Minibinder swaps against an anti-anti-sigma factor

The target is an anti-anti-sigma factor from Thiothrix eikelboomii.

Target sequence: MSITENSIRISRQADHTVITLQGVLDQELSSNLVPLVSKVAPPIIFDLRQVSYVTAAGSRVILGYYQSFGVKPILRYANQNIIELLDLTGTLNYVSLAEDEPITTAN

Starting binder: SRWVFYVGNALDILEVDLESDDEGIRPQGLGNLPVLERYMEERGITEPEVIRQFEEFRRRHAPKLARLEALI

A model of the two together, with the target as the first chain:
């Protein structure tokens, strides 16, 4: 039994989908995430509020979404360490940060 | 040290990029390595173990890095 629980929740809205992640976006969580997001049309939001850090596997699932759909996934509530990691590795070039590009759901 | 963990994770990302089948992604692994090294130096993060991580990474991937530099 794991003491720390990773989880994936999907919330489909009228004009976008929110993928809420919890725990560590590591190889294990990523292997579960890939088949789920491969079927989710853009726009997609990855909510990282409850994610403590991201490994190489996790960052590459996010990049892979852009590669597959040609639309930047949106990251929401990523902590500063995650943002810095993605920036220093060039990964931010393939995502949009919600605080820089807020989601407009009016109307 | 937390920086050893942090740098290890970042280098793993660059390694995935260097080994990618995507020709657009592979050069990013090369280009972002000095960015990461400079960032650590500018923050004063010069622990011997961190420096060794960068040296080992460059040694381990020297042929690939040299090949990619020749293409640029």
């Amino acid at each position: 039994m794991s003491i720390t629980e990773n989880s994936i929740r999907i919330s489909r809205q009228a004009d976008h989908t929110v993928i809420t992640l919890q725990g560590v976006l590591d190889q294990e969580l990523s292997s579960n995430l890939v088949p789920l997001v491969s079927k989710v049309a853009p726009p997609i939001i990855f909510d990282l509020r409850q994610v403590s850090y991201v490994t190489a596997a996790g960052s590459r699932v996010i990049l892979g979404y852009y590669q597959s759909f040609g639309v930047k996934p949106i990251l929401r509530y990523a902590n500063q360490n995650i943002i810095e990691l993605l920036d220093l590795t060039g990964t931010l070039n393939y995502v949009s940060l919600a605080e820089d590009e807020p989601i407009t759901t009016a109307n | 040290s937390r920086w050893v963990f942090y740098v290890g994770n970042a280098l793993d990302i660059l390694e995935v990029d260097l080994e990618s089948d995507d020709e657009g992604i592979r050069p990013q692994g090369l280009g972002n390595l000095p960015v990461l090294e400079r960032y650590m130096e500018e923050r004063g993060i010069t622990e011997p173990e961190v420096i060794r991580q960068f040296e080992e990474f460059r040694r381990r991937h020297a042929p690939k890095l040299a090949r990619l530099e020749a293409l640029i």

Every structure here, and every gain, loss or tie, is computed rather than measured.

1. When introduced into this binder, F5R/P34G is predicted to impair binding severely. F5 in helix 1 packs against target Y53, while P34 in helix 2 has no lasting contact. The mutant gives no reliable complex. Losing the aromatic pairing or loosening helix 2 with glycine could be responsible.

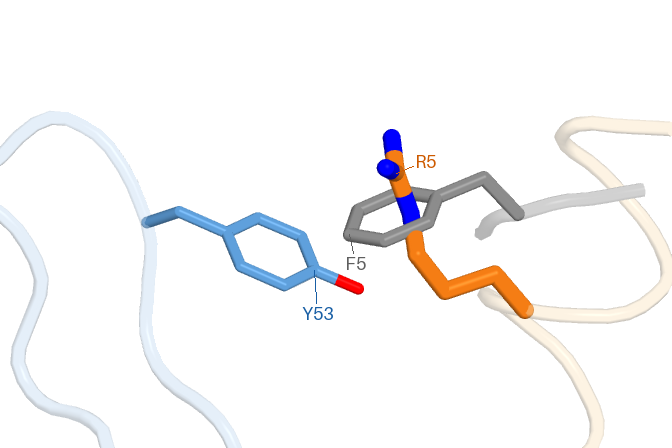
F5R beside target Y53, with the old side chain gray, the new one orange and target residues blue. The close-ups each come from a single predicted structure, whose polar contacts are dashed; only those that persist from model to model count as bonds in the text.

2. I13M/E37R probably impairs binding badly. I13 in helix 1 sits on a largely nonpolar patch of target A56, L85 and T89, and E37 in helix 2 is off the interface. No dependable pose emerges, so the flexible methionine and the charge reversal cannot be judged separately here.

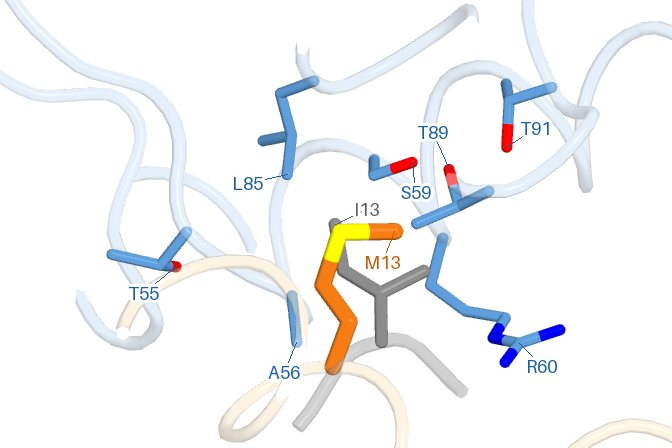
I13M near target A56, L85 and T89.

3. Relative to the running best, N9A/Y39L seems to disfavor complex formation strongly. N9 hydrogen-bonds to the backbone of target V54 and rests on T55, while Y39 hydrogen-bonds to target E84 and lies against L88. Neither new side chain can make those bonds, which may be why the binder's placement becomes uncertain.

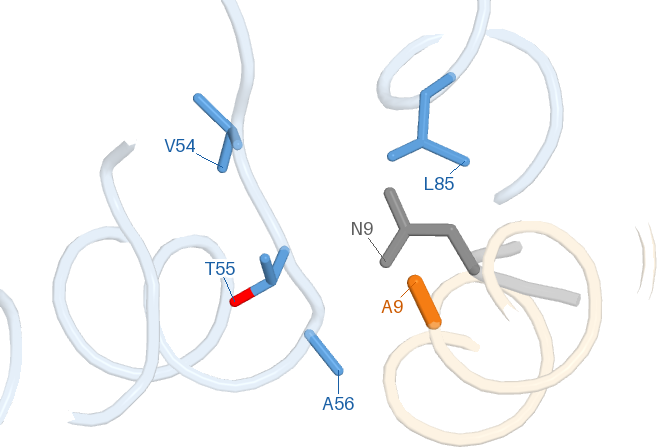
N9A near target V54, T55 and A56.

4. In this binder, I13V is predicted to weaken binding sharply, leaving no trustworthy pose. Valine keeps the branching of isoleucine but is one carbon shorter, so it may underfill the space among target A56, L85 and T89.

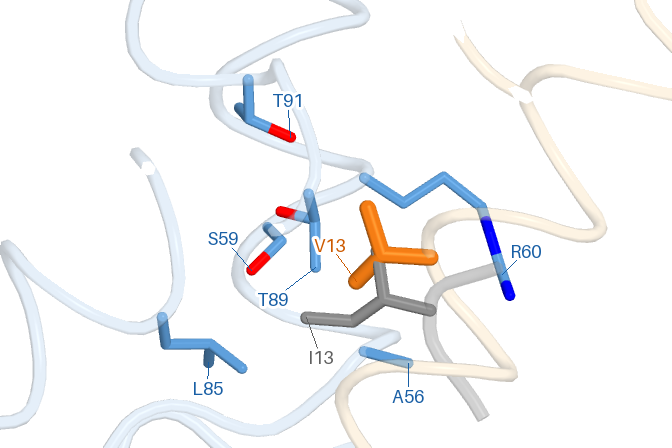
I13V among target A56, L85 and T89.

5. I13M alone probably impairs binding heavily, and again the complex is unresolved. This swap is therefore enough to produce the result of mutant 2. An unbranched chain may hold target A56, L85 and T89 less firmly, at least in the starting design.

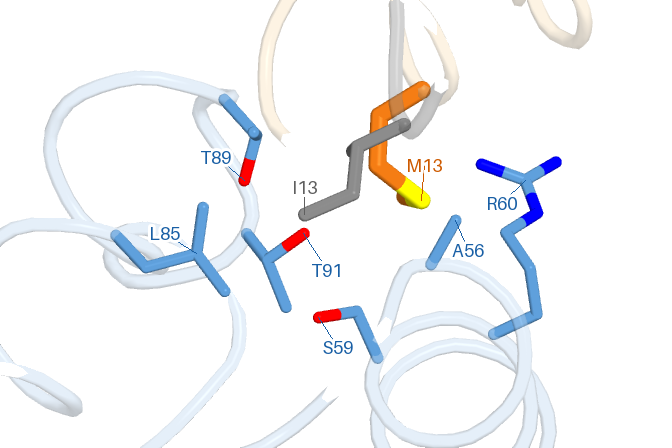
I13M facing target A56, S59, L85 and T89.

6. Against the running best, N9R seems to disfavor the complex greatly. The small amide that bonds to the backbone of target V54 becomes a long, charged chain, and no convincing pose remains. Arginine can donate hydrogen bonds too, but its reach is probably unsuited to so close a partner.

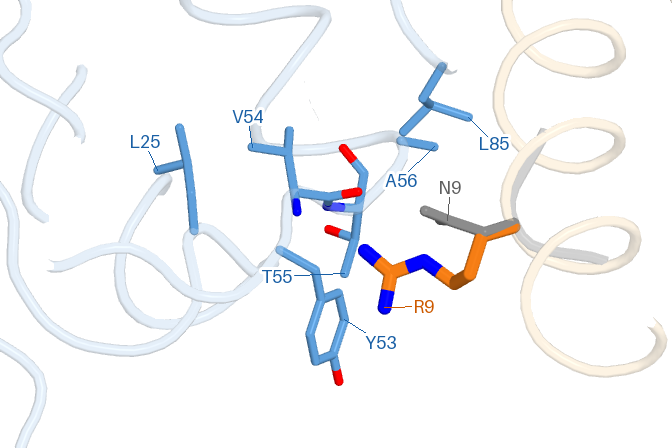
N9R laid onto the earlier pose, near target Y53, V54 and T55.

7. Introducing L14Y/R43K is predicted to reduce binding substantially. L14 in helix 1 leans on target T89, and R43 in helix 2 only grazes target E84. The mutant cannot be placed reliably. Lysine keeps the charge, making the bulky tyrosine the likelier cause, though neither is tested alone.

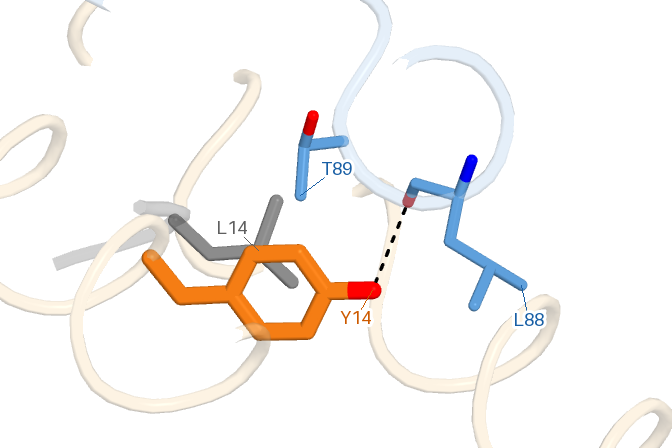
L14Y next to target L88 and T89.

8. A10S probably impairs binding severely, with no credible complex. A10 just brushes target L85 and T89, so the contacts explain little. A hydroxyl may be costly beside that nonpolar surface, and serine also supports a helix less well than alanine.

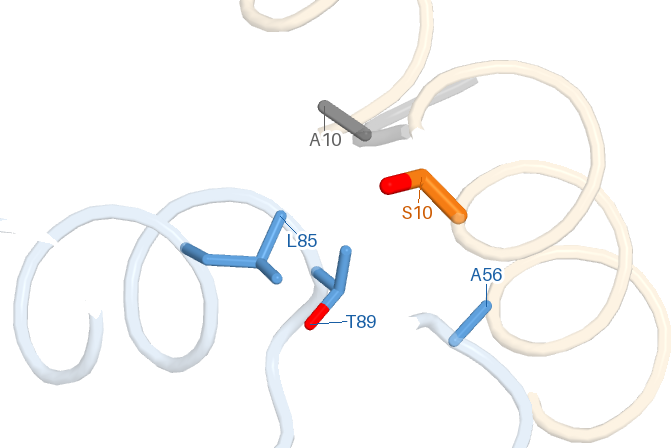
A10S near target A56, L85 and T89.

9. Relative to the running best, D17M/E37R seems to favor complex formation strongly. D17 gives up a salt bridge with target R60, and M17 packs against target Y94 instead. Position 37 stays off the interface. Nearby, binder S20 gains a hydrogen bond to target Q67, D22 packs on Q67, and the G24 backbone bonds to target Y94. Binder Y6 and N32 lose their bonds to the backbones of target L85 and T89, respectively. Removing a charge beside a hydrophobic surface may let the binder seat better, although R37 could contribute. Both swaps carry forward as the new running best.

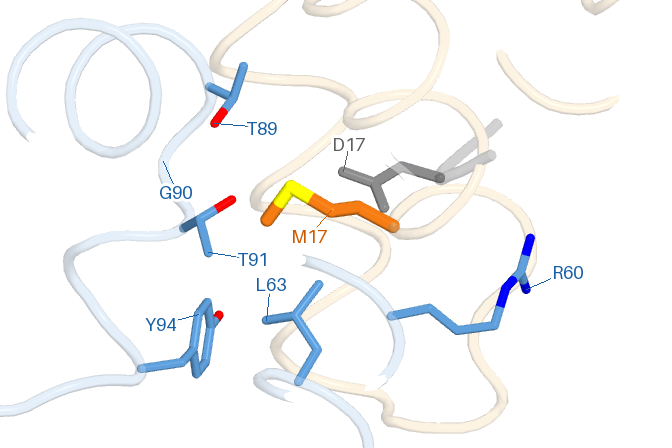
D17M near target R60, L63 and Y94.

10. When introduced into this updated binder, I13M is predicted to have essentially no effect on binding, and is not kept. Methionine covers the same target residues as isoleucine (A56, S59, L85 and T89), and binder V16 picks up target A56. Compared with mutant 5, this suggests that a better-seated interface can absorb a swap that the starting one cannot.

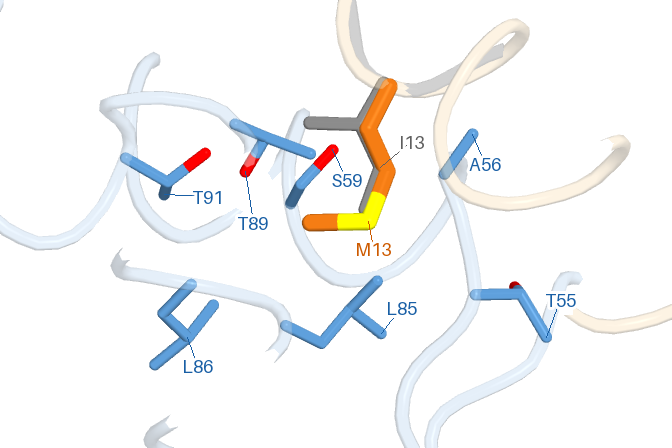
I13M against target A56, S59, L85 and T89.

11. R43H probably makes little difference to binding. R43 now forms a salt bridge with target E84, whereas the shorter, mostly neutral histidine makes no lasting contact. That ion pair looks dispensable, perhaps because water competes for it. The running best stands.

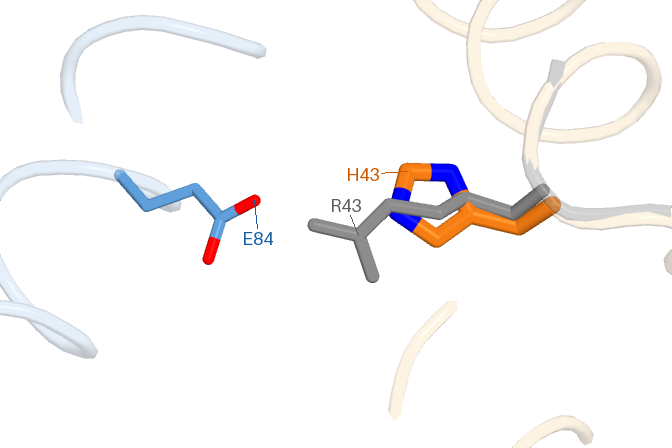
R43H near target E84.

12. Compared with the running best, A10E/M17R seems to disfavor the complex heavily, and no reliable pose is found. One charge replaces the alanine beside target L85 and T89, and another replaces the methionine on target Y94. Either could be expensive to bury.

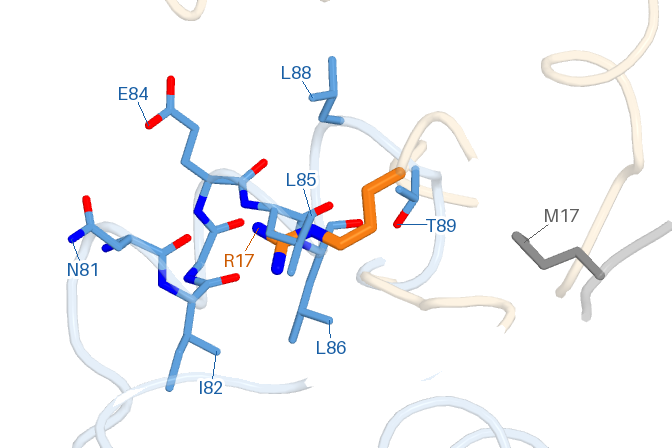
M17R laid onto the earlier pose, with target residues including E84, L85, L88 and T89.

13. In this binder, M17D/A62P is predicted to impair binding greatly. The restored aspartate leaves target Y94 and only skims target L63 and T89. Binder Y6, D22 and G24 lose contacts with target L88, Q67 and Y94, respectively, though binder Q28 and N32 gain hydrogen bonds. This fits a preference for an uncharged residue at 17, but proline may also disrupt helix 3, away from the interface.

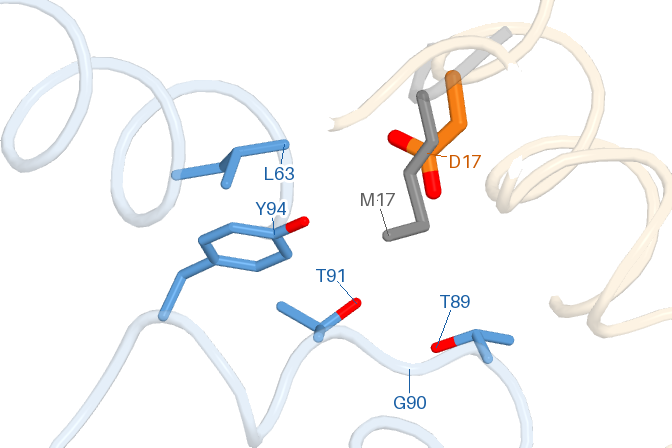
M17D near target L63, T89 and Y94.

14. N9W/I13D probably impairs binding drastically. N9, now bonded to the backbones of target V54 and A56, becomes a large ring, while I13 becomes a carboxylate facing target A56, S59, L85 and T89. The complex is left undefined, plausibly through crowding, buried charge or both.

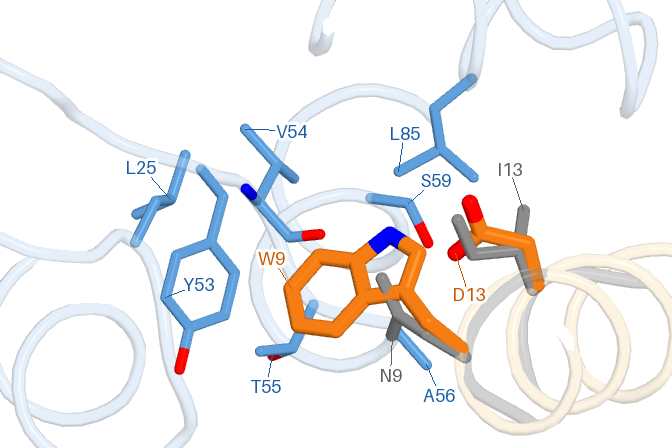
N9W/I13D laid onto the earlier pose, near target V54, T55, A56 and L85.

15. Relative to the running best, N9L/M17W seems to disfavor complex formation, though less drastically. L9 touches target T55 and L85 but cannot keep the asparagine's backbone bonds. W17 spreads over target L63, T91 and Y94 and bonds to the T89 backbone, and binder Y6 gains bonds to the target backbone. However, binder S20 and D22 let go of target Q67, and G24 loses target Y94. The added bulk may push that region away, and the new contacts apparently do not repay the losses.

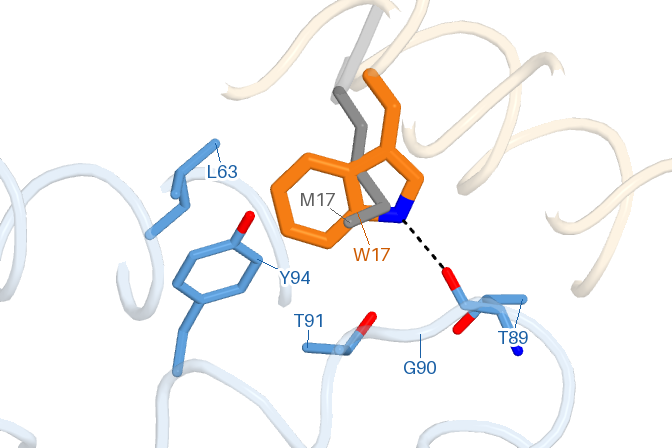
M17W among target L63, T89, T91 and Y94.

16. Introducing I25H/N32T into helix 2 is predicted to weaken binding sharply. I25 packs against target L63, Q67 and Y94, whereas the more polar histidine keeps only Q67. T32 still touches target T89 but lacks the bond N32 makes to the target L88 backbone. Binder D22 also loses target Q67, and Q28 loses target G90 and N93. Either swap could be loosening this helix's grip.

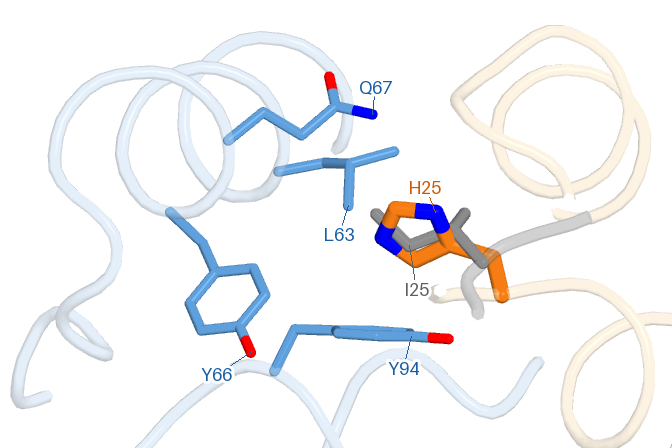
I25H near target L63, Y66, Q67 and Y94.

17. F5G/I13Y probably leaves binding about the same. Glycine gives up the packing on target Y53. Y13 keeps the isoleucine's partners, extends to target V54 and T55, and bonds to the V54 backbone. Binder N9 loses its packing on target T55, while V16 gains target A56. A gain at 13 may offset a loss at 5, or both swaps may simply be tolerated. Neither is kept.

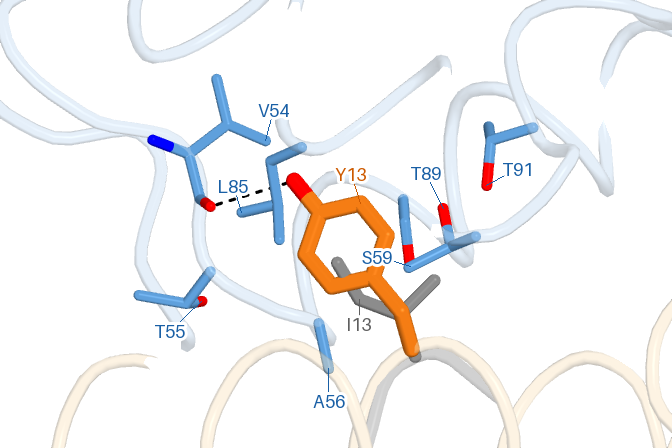
I13Y beside target V54, T55, A56, L85 and T89.

18. Against the running best, A10F/N32F seems to disfavor the complex strongly, with no dependable pose. A10 lies close to target L85 and T89, where a ring may not fit. Phenylalanine at 32 also cannot replace the asparagine's bond to the target L88 backbone, so either swap could account for the result.

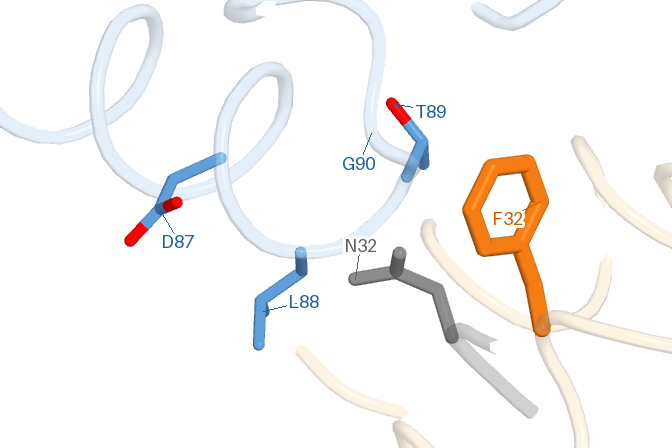
N32F near target D87, L88, T89 and G90.

19. When introduced into this binder, P27I is predicted to improve binding clearly. Neither residue at this helix 2 position makes a lasting target contact, and binder M17 even loses its packing on target Y94, so contacts do not explain the gain. Isoleucine restores a backbone NH and may steady the stretch carrying binder I25 and Q28. The swap is kept.

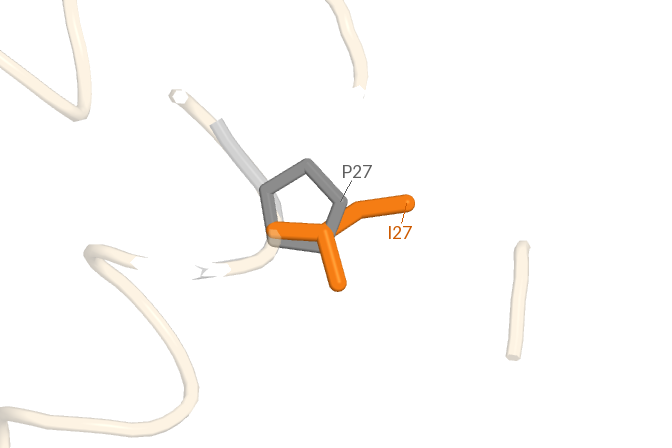
P27I, with no target residue close enough to be drawn.

The best design overall is D17M/P27I/E37R, predicted to bind far better than the starting binder and with a confidently modelled interface.

Final binder: SRWVFYVGNALDILEVMLESDDEGIRIQGLGNLPVLRRYMEERGITEPEVIRQFEEFRRRHAPKLARLEALI

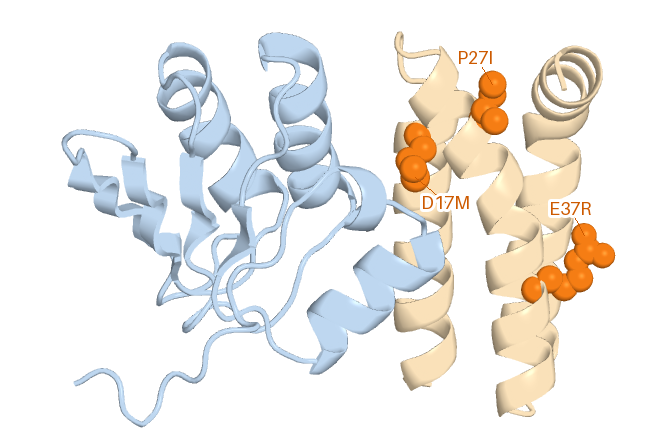
The whole final complex, with the target pale blue, the binder pale orange and the side chains that differ from the start as orange spheres.

The predictions favor hydrophobic cover for target A56, L85, L88 and T89, supplied by binder Y6, I13, L14, L36 and Y39. Position 13 suits isoleucine, with methionine tolerated once the interface is improved and tyrosine tolerated alongside F5G. Position 10 does best as alanine. Asparagines at binder 9 and 32 offer compact hydrogen-bonding groups to the backbone of target V54, A56 and L88, and every mutant replacing either fares worse, although only N9R is isolated.

Around target Q67 and Y94, the predictions favor a nonpolar residue at binder 25, supported by contacts from S20, D22, G24 and Q28. They also favor an uncharged, medium-sized residue at 17 (tested only with other swaps) and isoleucine over proline at 27. The salt bridges to target R60 and E84 appear expendable. The changes to avoid are charge beside the hydrophobic patches, shrinking position 13, and extra bulk at 9 or 10.